An aspartate on a helix, with two more acidic residues a turn away, marks this site on the elongation factor EFG domain-containing protein from a Candidatus Lokiarchaeota archaeon. The binder is a nanobody, numbered sequentially along its chain. All structures and effects on binding here are computed estimates, and none has been measured.

Target: MILICIEFSPFGEMVEIDAQLVLLEPIYQTTIQIPPELIKKALNLLAKYQLKVNKVFQDNEYQTLIDFFMPVRYAMDFTEDIRNKTSGRAFWQNIFHSFQPVPSDIMDTIISDIRFRKGLSW

Starting nanobody: QVQLQESGGGLVQAGGSLRLSCAASGNIDDFKLLGWYRQAPGKEREFVAGIRGGGTRYADSVKGRFTISRDNAKNTVYLQMNSLKPEDTAVYYCAAGVSRYYFNYWGQGTQVTVSS

Here is the predicted structure of the unmutated complex.
Amino acid sequence: MILICIEFSPFGEMVEIDAQLVLLEPIYQTTIQIPPELIKKALNLLAKYQLKVNKVFQDNEYQTLIDFFMPVRYAMDFTEDIRNKTSGRAFWQNIFHSFQPVPSDIMDTIISDIRFRKGLSW
Amino acid sequence: QVQLQESGGGLVQAGGSLRLSCAASGNIDDFKLLGWYRQAPGKEREFVAGIRGGGTRYADSVKGRFTISRDNAKNTVYLQMNSLKPEDTAVYYCAAGVSRYYFNYWGQGTQVTVSS
Repeated sequence: MILICIEFSPFGEMVEIDAQLVLLEPIYQTTIQIPPELIKKALNLLAKYQLKVNKVFQDNEYQTLIDFFMPVRYAMDFTEDIRNKTSGRAFWQNIFHSFQPVPSDIMDTIISDIRFRKGLSW
Repeated sequence: QVQLQESGGGLVQAGGSLRLSCAASGNIDDFKLLGWYRQAPGKEREFVAGIRGGGTRYADSVKGRFTISRDNAKNTVYLQMNSLKPEDTAVYYCAAGVSRYYFNYWGQGTQVTVSS
């Protein structure tokens, strides 16, 4: 995660430096390859993860490709879910794309999520 | 697309009880995480209670007083709040996550006010 400090000056000859902490997270560009008859299942799963589709196209009569951006934090759970929803007939490729600011609603849960993931309190 | 709607908030005297409900428009069996957060004025939103799999977890400040539960048939998550204190006054948010690690659906919040 990368911290970005934003400096601003109120105006005039004095520059007042205000540091703003912004958490960044890595983003994959993900491509899913599935049989065309399973496209609705894949799009429904993307919608549940609130992921926006970049592109959908039929590569051939046997394969449809879905391209989208996905935060790395979802990758393990999403991969397991798409495999289950498609009965193992999905293939996928993740390529690092960028760092993007963590959504504000997620920032509030980061500490609690660390505790859940470790499972020490469950 | 899933929507979460809280209900059951209100004004209650210290020592009293309230039960919050969170109705989901989708199937709550699809969520790996369910939980409640709260935000008092001027403070950061804080974790209150959560369910992951068969386990529950509580913030230290509410342990023993609050109970989180779910009713899959009613598609609803509950927060039973007993022995309420003025410091429990906050807007309470229902949350759900399709991932084991992150909440990605949030309700609009319901106000709970505990008077002395």

Each trial alters the template, meaning the best design so far. Replaced residues are the binder's, and the partners they contact are the target's.

The first trial is Y101R in CDR3, where the tyrosine rests against target Arg117. Compared with the starting design, it is predicted to enhance affinity. Arg101 forms a salt bridge with Asp113, which apparently outweighs the nearby like charge of Arg117 and a few contacts lost elsewhere. This variant becomes the template.

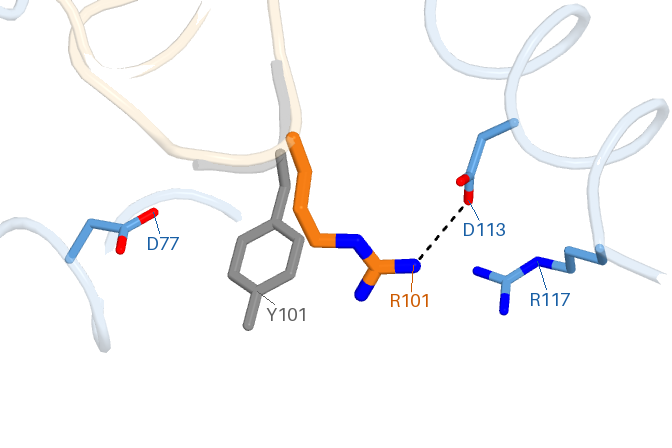
Y101R near target Asp113 and Arg117, with the old side chain gray, the new one orange and target residues blue. Dashes in these pictures mark polar contacts in a single prediction; only those that persist from model to model count as bonds in the text.

I51L and Y58G alter CDR2, where Ile51 grazes target Trp122 and Tyr58 grazes Phe116. The modelled interface becomes neither stronger nor weaker. Leucine keeps its faint contact and glycine has none, suggesting that these side chains contribute little. The template stays.

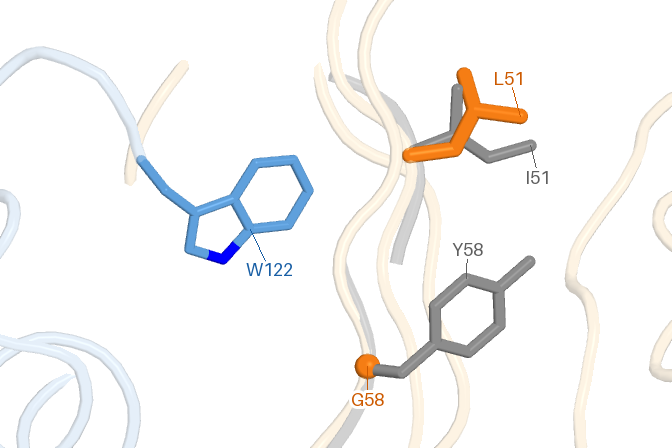
I51L and Y58G, with target Trp122.

V98M replaces a CDR3 valine lying against target Lys48 and Tyr49. For predicted binding, the result is parity with the template. Methionine covers the same pair and adds a backbone hydrogen bond to Tyr49, while other contacts shift both ways. It is not adopted here.

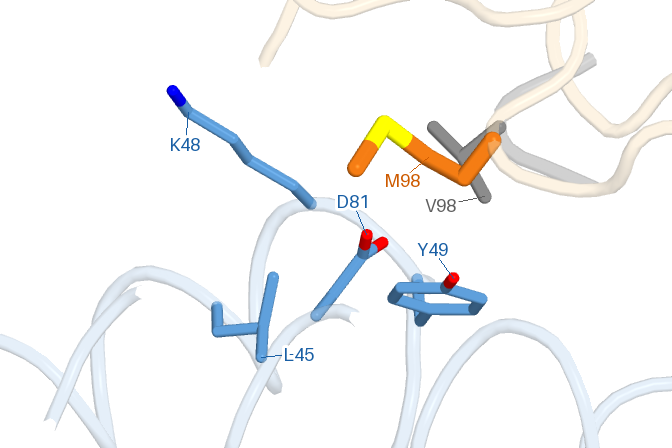
V98M beside target Lys48 and Tyr49.

The next trial combines V98M with K32R in CDR1, where lysine forms a salt bridge with target Asp81. The binder's predicted hold is stronger. Arg32 pairs with Asp77, Glu80 and Asp81 and hydrogen-bonds to Tyr49, while Met98 lies against Lys48 and Tyr49. Since V98M alone is neutral, the gain points to arginine, whose broad guanidinium group can span several carboxylates. Both replacements enter the template.

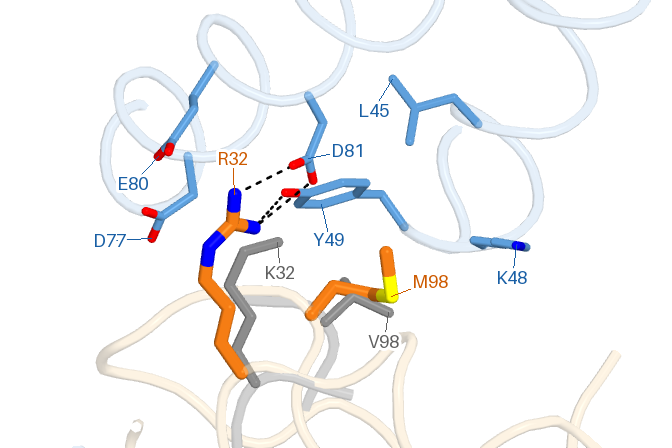
K32R and V98M, with target Tyr49, Asp77, Glu80 and Asp81.

M98V restores the valine beside target Lys48 and Tyr49, and Y102W replaces a CDR3 tyrosine resting on Arg73 and Ile110. The pair is predicted to preserve affinity. Valine keeps both partners, and tryptophan keeps Arg73 while trading Ile110 for Ile106. Either large ring seems to suit this surface, and the template is unchanged.

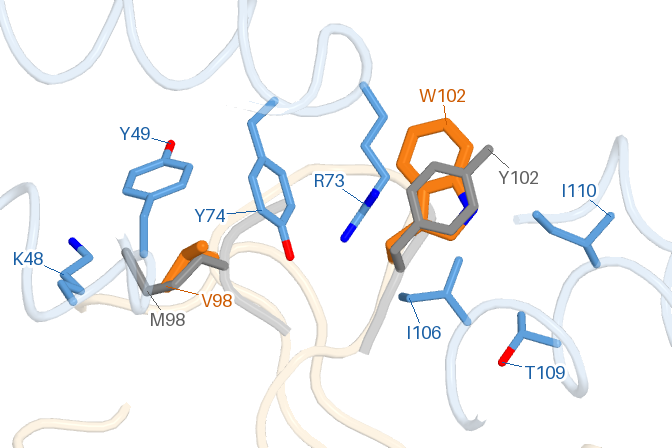
Y102W and M98V, with target Lys48, Tyr49, Arg73, Ile106 and Ile110.

S99K replaces a CDR3 serine tucked against target Tyr74 and Asp77. The interface is expected to become much weaker, and the variant has no reliable placement on the target. Although acidic residues are close, lysine is probably too long for this spot. Serine stays.

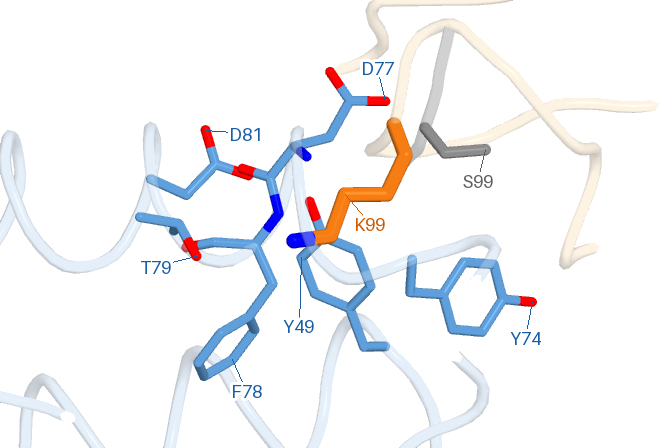
S99K laid onto the earlier design's pose, near target Tyr74 and Asp77.

R101Y and N104V change two CDR3 residues: the arginine paired with target Asp113, and an asparagine that hydrogen-bonds to Gln50 and the Lys48 backbone. The predicted result is a large loss relative to the template, with no dependable binding geometry. Tyrosine lacks the charge and valine lacks side-chain hydrogen bonds, so either could be responsible.

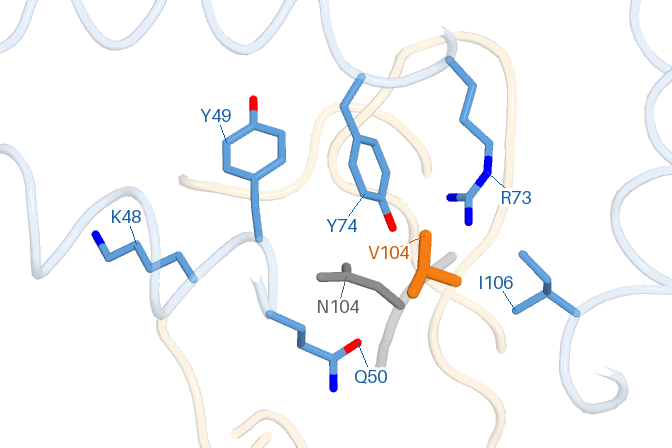
N104V near target Lys48, Tyr49 and Gln50.

G50S changes a CDR2 glycine with no lasting target contact, and S99T changes the serine against target Tyr74 and Asp77. In this variant the modelled hold is stronger. Ser50 still has no steady partner, and Thr99 keeps the same two. Threonine's extra methyl may fill the space better, but the contacts do not explain the gain, and neither replacement is tested alone. Both are carried forward.

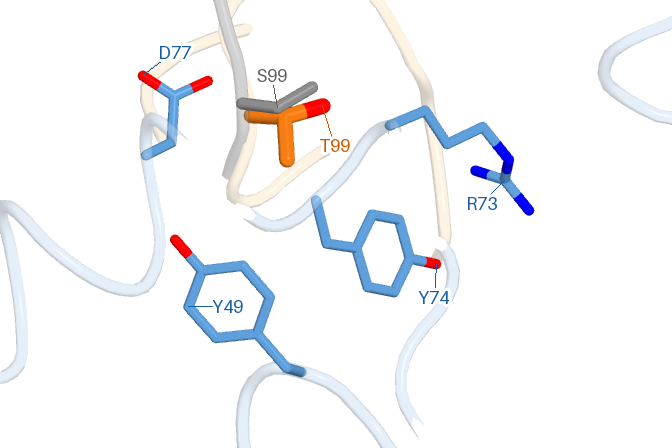
S99T beside target Tyr74 and Asp77.

F103Y and Y105W enlarge two CDR3 rings. Phe103 only brushes target Ile106, whereas Tyr105 lies on Lys48 and Gln50 and hydrogen-bonds to the Lys48 backbone. The pair is predicted to reduce affinity sharply, leaving the binding mode uncertain. Disturbing the better-connected Tyr105 is a plausible cause, though not an isolated one, and neither replacement is kept.

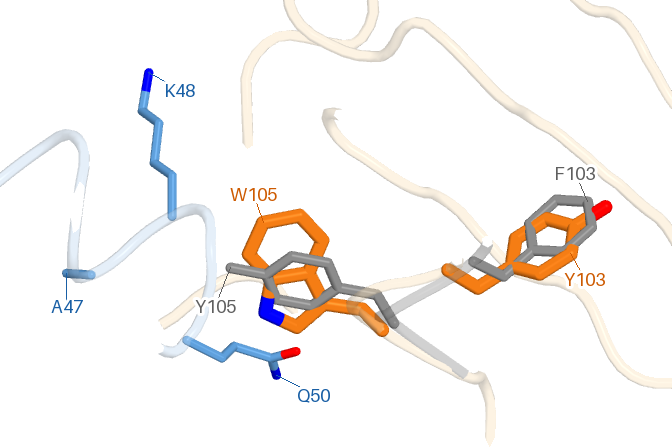
Y105W and F103Y laid onto the earlier design's pose, with target Ala47, Lys48 and Gln50.

M98E and R101Y replace the methionine on target Lys48 and Tyr49 and the arginine paired with Asp113. The computed interface becomes far weaker, and no convincing complex emerges. Besides forfeiting the arginine, this variant brings a carboxylate toward the target's acidic cluster, which may repel it. The template stands.

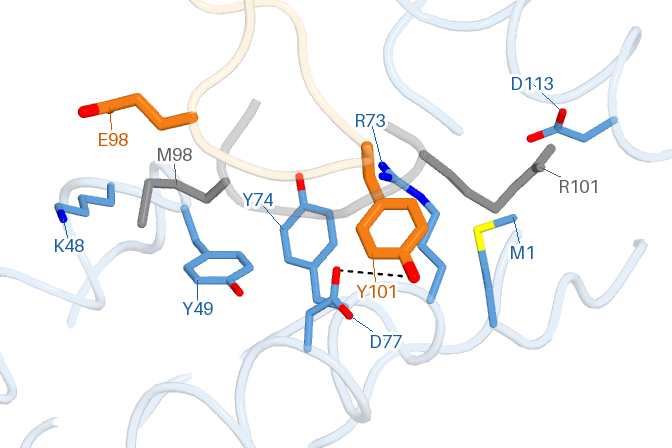
R101Y and M98E, with target Lys48, Tyr49, Asp77 and Asp113.

R32K and M98V restore two starting residues, replacing the arginine on the acidic cluster and the methionine on target Lys48 and Tyr49. Predicted binding shows a large loss against the template. Lys32 reaches Asp77 and Asp81 but misses Glu80 and Tyr49, while valine keeps methionine's partners. With valine tolerated earlier, the likelier cause is lysine's smaller network, so positive charge alone seems insufficient.

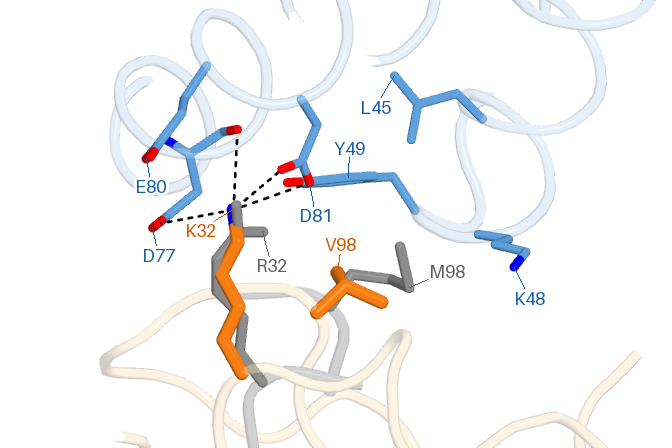
R32K and M98V, with target Tyr49, Asp77, Glu80 and Asp81.

Y102H and F103V shrink the tyrosine spanning target Arg73, Ile106 and Ile110 and the phenylalanine at the edge of Ile106. The binder's predicted hold is much weaker. His102 retains only Arg73, and Val103 remains marginal. Elsewhere, binder Arg100 loses Glu80, and binder Asn104 trades its bond to the Lys48 backbone for one to Tyr74. Uncovering the two isoleucines probably contributes, and the pair is dropped.

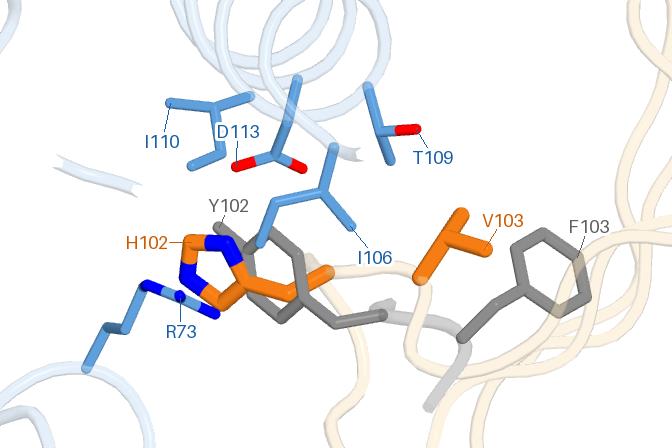
Y102H and F103V, with target Arg73, Ile106 and Ile110.

R101H and N104L again replace the partner of target Asp113 and the asparagine bonded to Lys48 and Gln50. Compared with the template, they are predicted to reduce affinity. His101 contacts and hydrogen-bonds to Arg117 instead of Asp113. Leu104 lies against Tyr49 and Gln50, keeping only the hydrogen bond from its own backbone. These new contacts apparently fail to repay the lost polar ones, and the template remains.

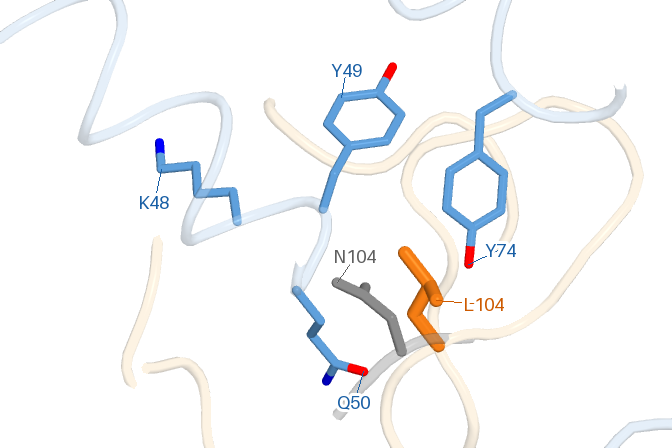
N104L beside target Lys48, Tyr49 and Gln50.

M98F and T99N change adjacent residues, one on target Lys48 and Tyr49 and the other on Tyr74 and Asp77. The interface is expected to become far weaker, with no trustworthy arrangement of the two chains. A rigid ring or a larger polar group could crowd this stretch of CDR3. Neither is retained.

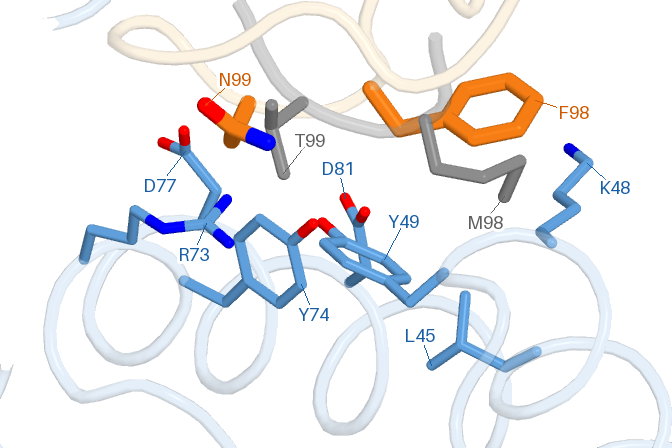
M98F and T99N, with target Lys48, Tyr49, Tyr74 and Asp77.

D30V replaces the CDR1 aspartate paired with target Lys48, and Y105H replaces the tyrosine on Lys48 and Gln50. The computed result is a large loss relative to the template, and the binder's position is unresolved. Both replacements affect partners of the same lysine, which may explain why they fare poorly together.

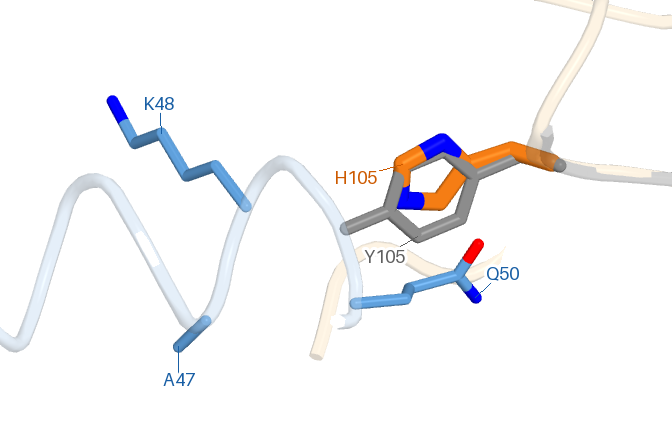
Y105H laid onto the earlier design's pose, near target Ala47, Lys48 and Gln50.

R32S and Y102F replace the arginine on the acidic cluster and the tyrosine over target Arg73, Ile106 and Ile110. The modelled hold is far weaker, with no credible docking. Serine has neither the reach nor the charge for the salt bridges, a likelier cause than the missing tyrosine hydroxyl. The template is kept.

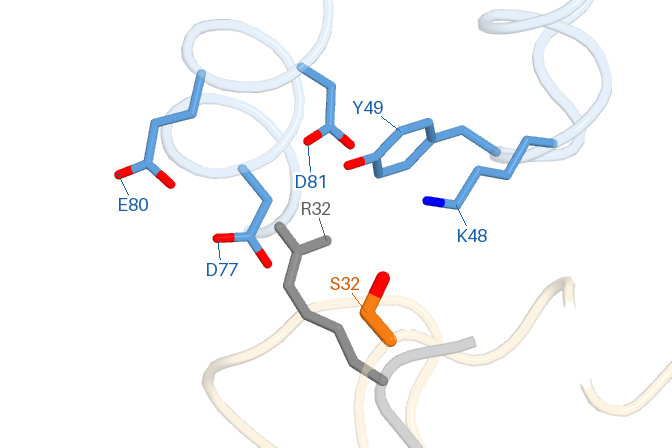
R32S, with target Tyr49, Asp77, Glu80 and Asp81.

D30T and R32N neutralize the CDR1 partners of target Lys48 and of the acidic cluster. They are predicted to reduce affinity greatly, and the complex is poorly defined. Short neutral side chains presumably cannot stand in for the loop's salt bridges, and neither is adopted.

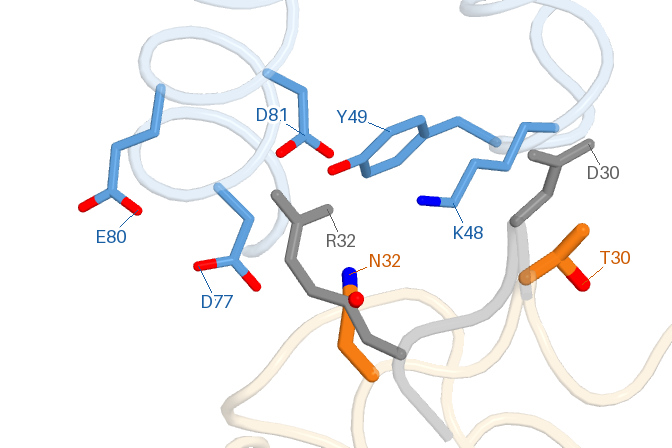
R32N and D30T, with target Lys48, Asp77, Glu80 and Asp81.

T99L and R101G replace the threonine against target Tyr74 and Asp77 and the arginine paired with Asp113. The predicted interface becomes much weaker, without a well-supported orientation. Leucine may overfill its spot, while glycine removes a salt bridge and may loosen the loop. The template again stays.

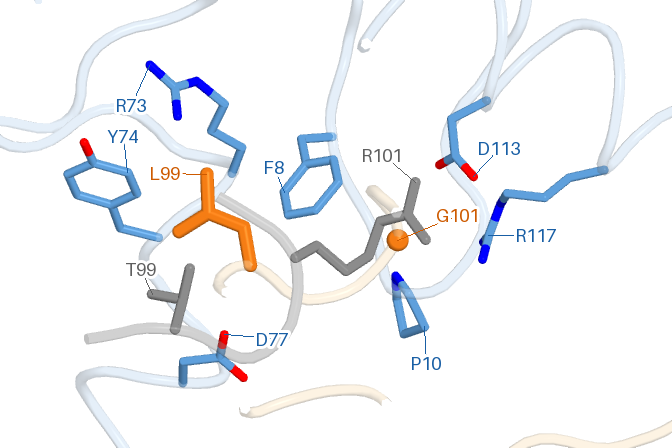
T99L and R101G, with target Tyr74, Asp77, Asp113 and Arg117.

The best design overall carries K32R, G50S, V98M, S99T and Y101R. It is predicted to bind far better than the starting nanobody, although confidence in its modelled interface is only moderate.

Final nanobody: QVQLQESGGGLVQAGGSLRLSCAASGNIDDFRLLGWYRQAPGKEREFVASIRGGGTRYADSVKGRFTISRDNAKNTVYLQMNSLKPEDTAVYYCAAGMTRRYFNYWGQGTQVTVSS

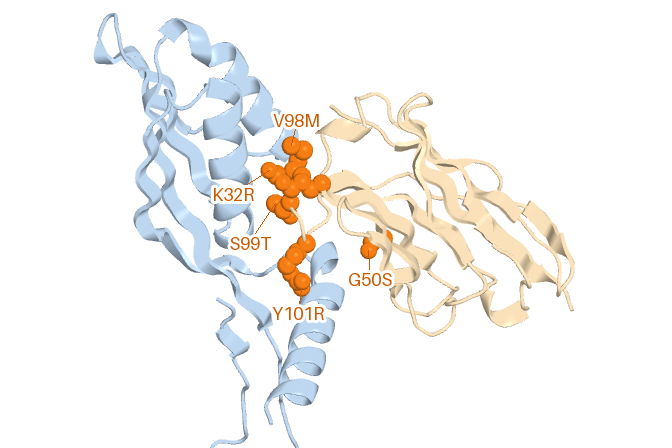
The final complex, with the target pale blue, the binder pale orange and side chains that differ from the start as orange spheres.

The predictions favor a binder that meets this target's acidic residues with arginines. Binder Arg32 spans Asp77, Glu80 and Asp81, binder Arg100 reinforces the first two, and binder Arg101 reaches Asp113. Position 99, against target Tyr74 and Asp77, appears to need a small side chain such as serine or threonine. Position 98 accepts methionine or valine against target Lys48 and Tyr49, and position 102 suits tyrosine or tryptophan over target Arg73 and the neighboring isoleucines.

Around target Lys48 and Gln50, the predictions favor keeping binder Asp30, Asn104 and Tyr105, although these are only ever replaced alongside another residue. They argue against shortening or neutralizing the arginines at 32 and 101 and against a long side chain at 99. More tentatively, they also disfavor an acid or a ring at 98 and histidine at 102.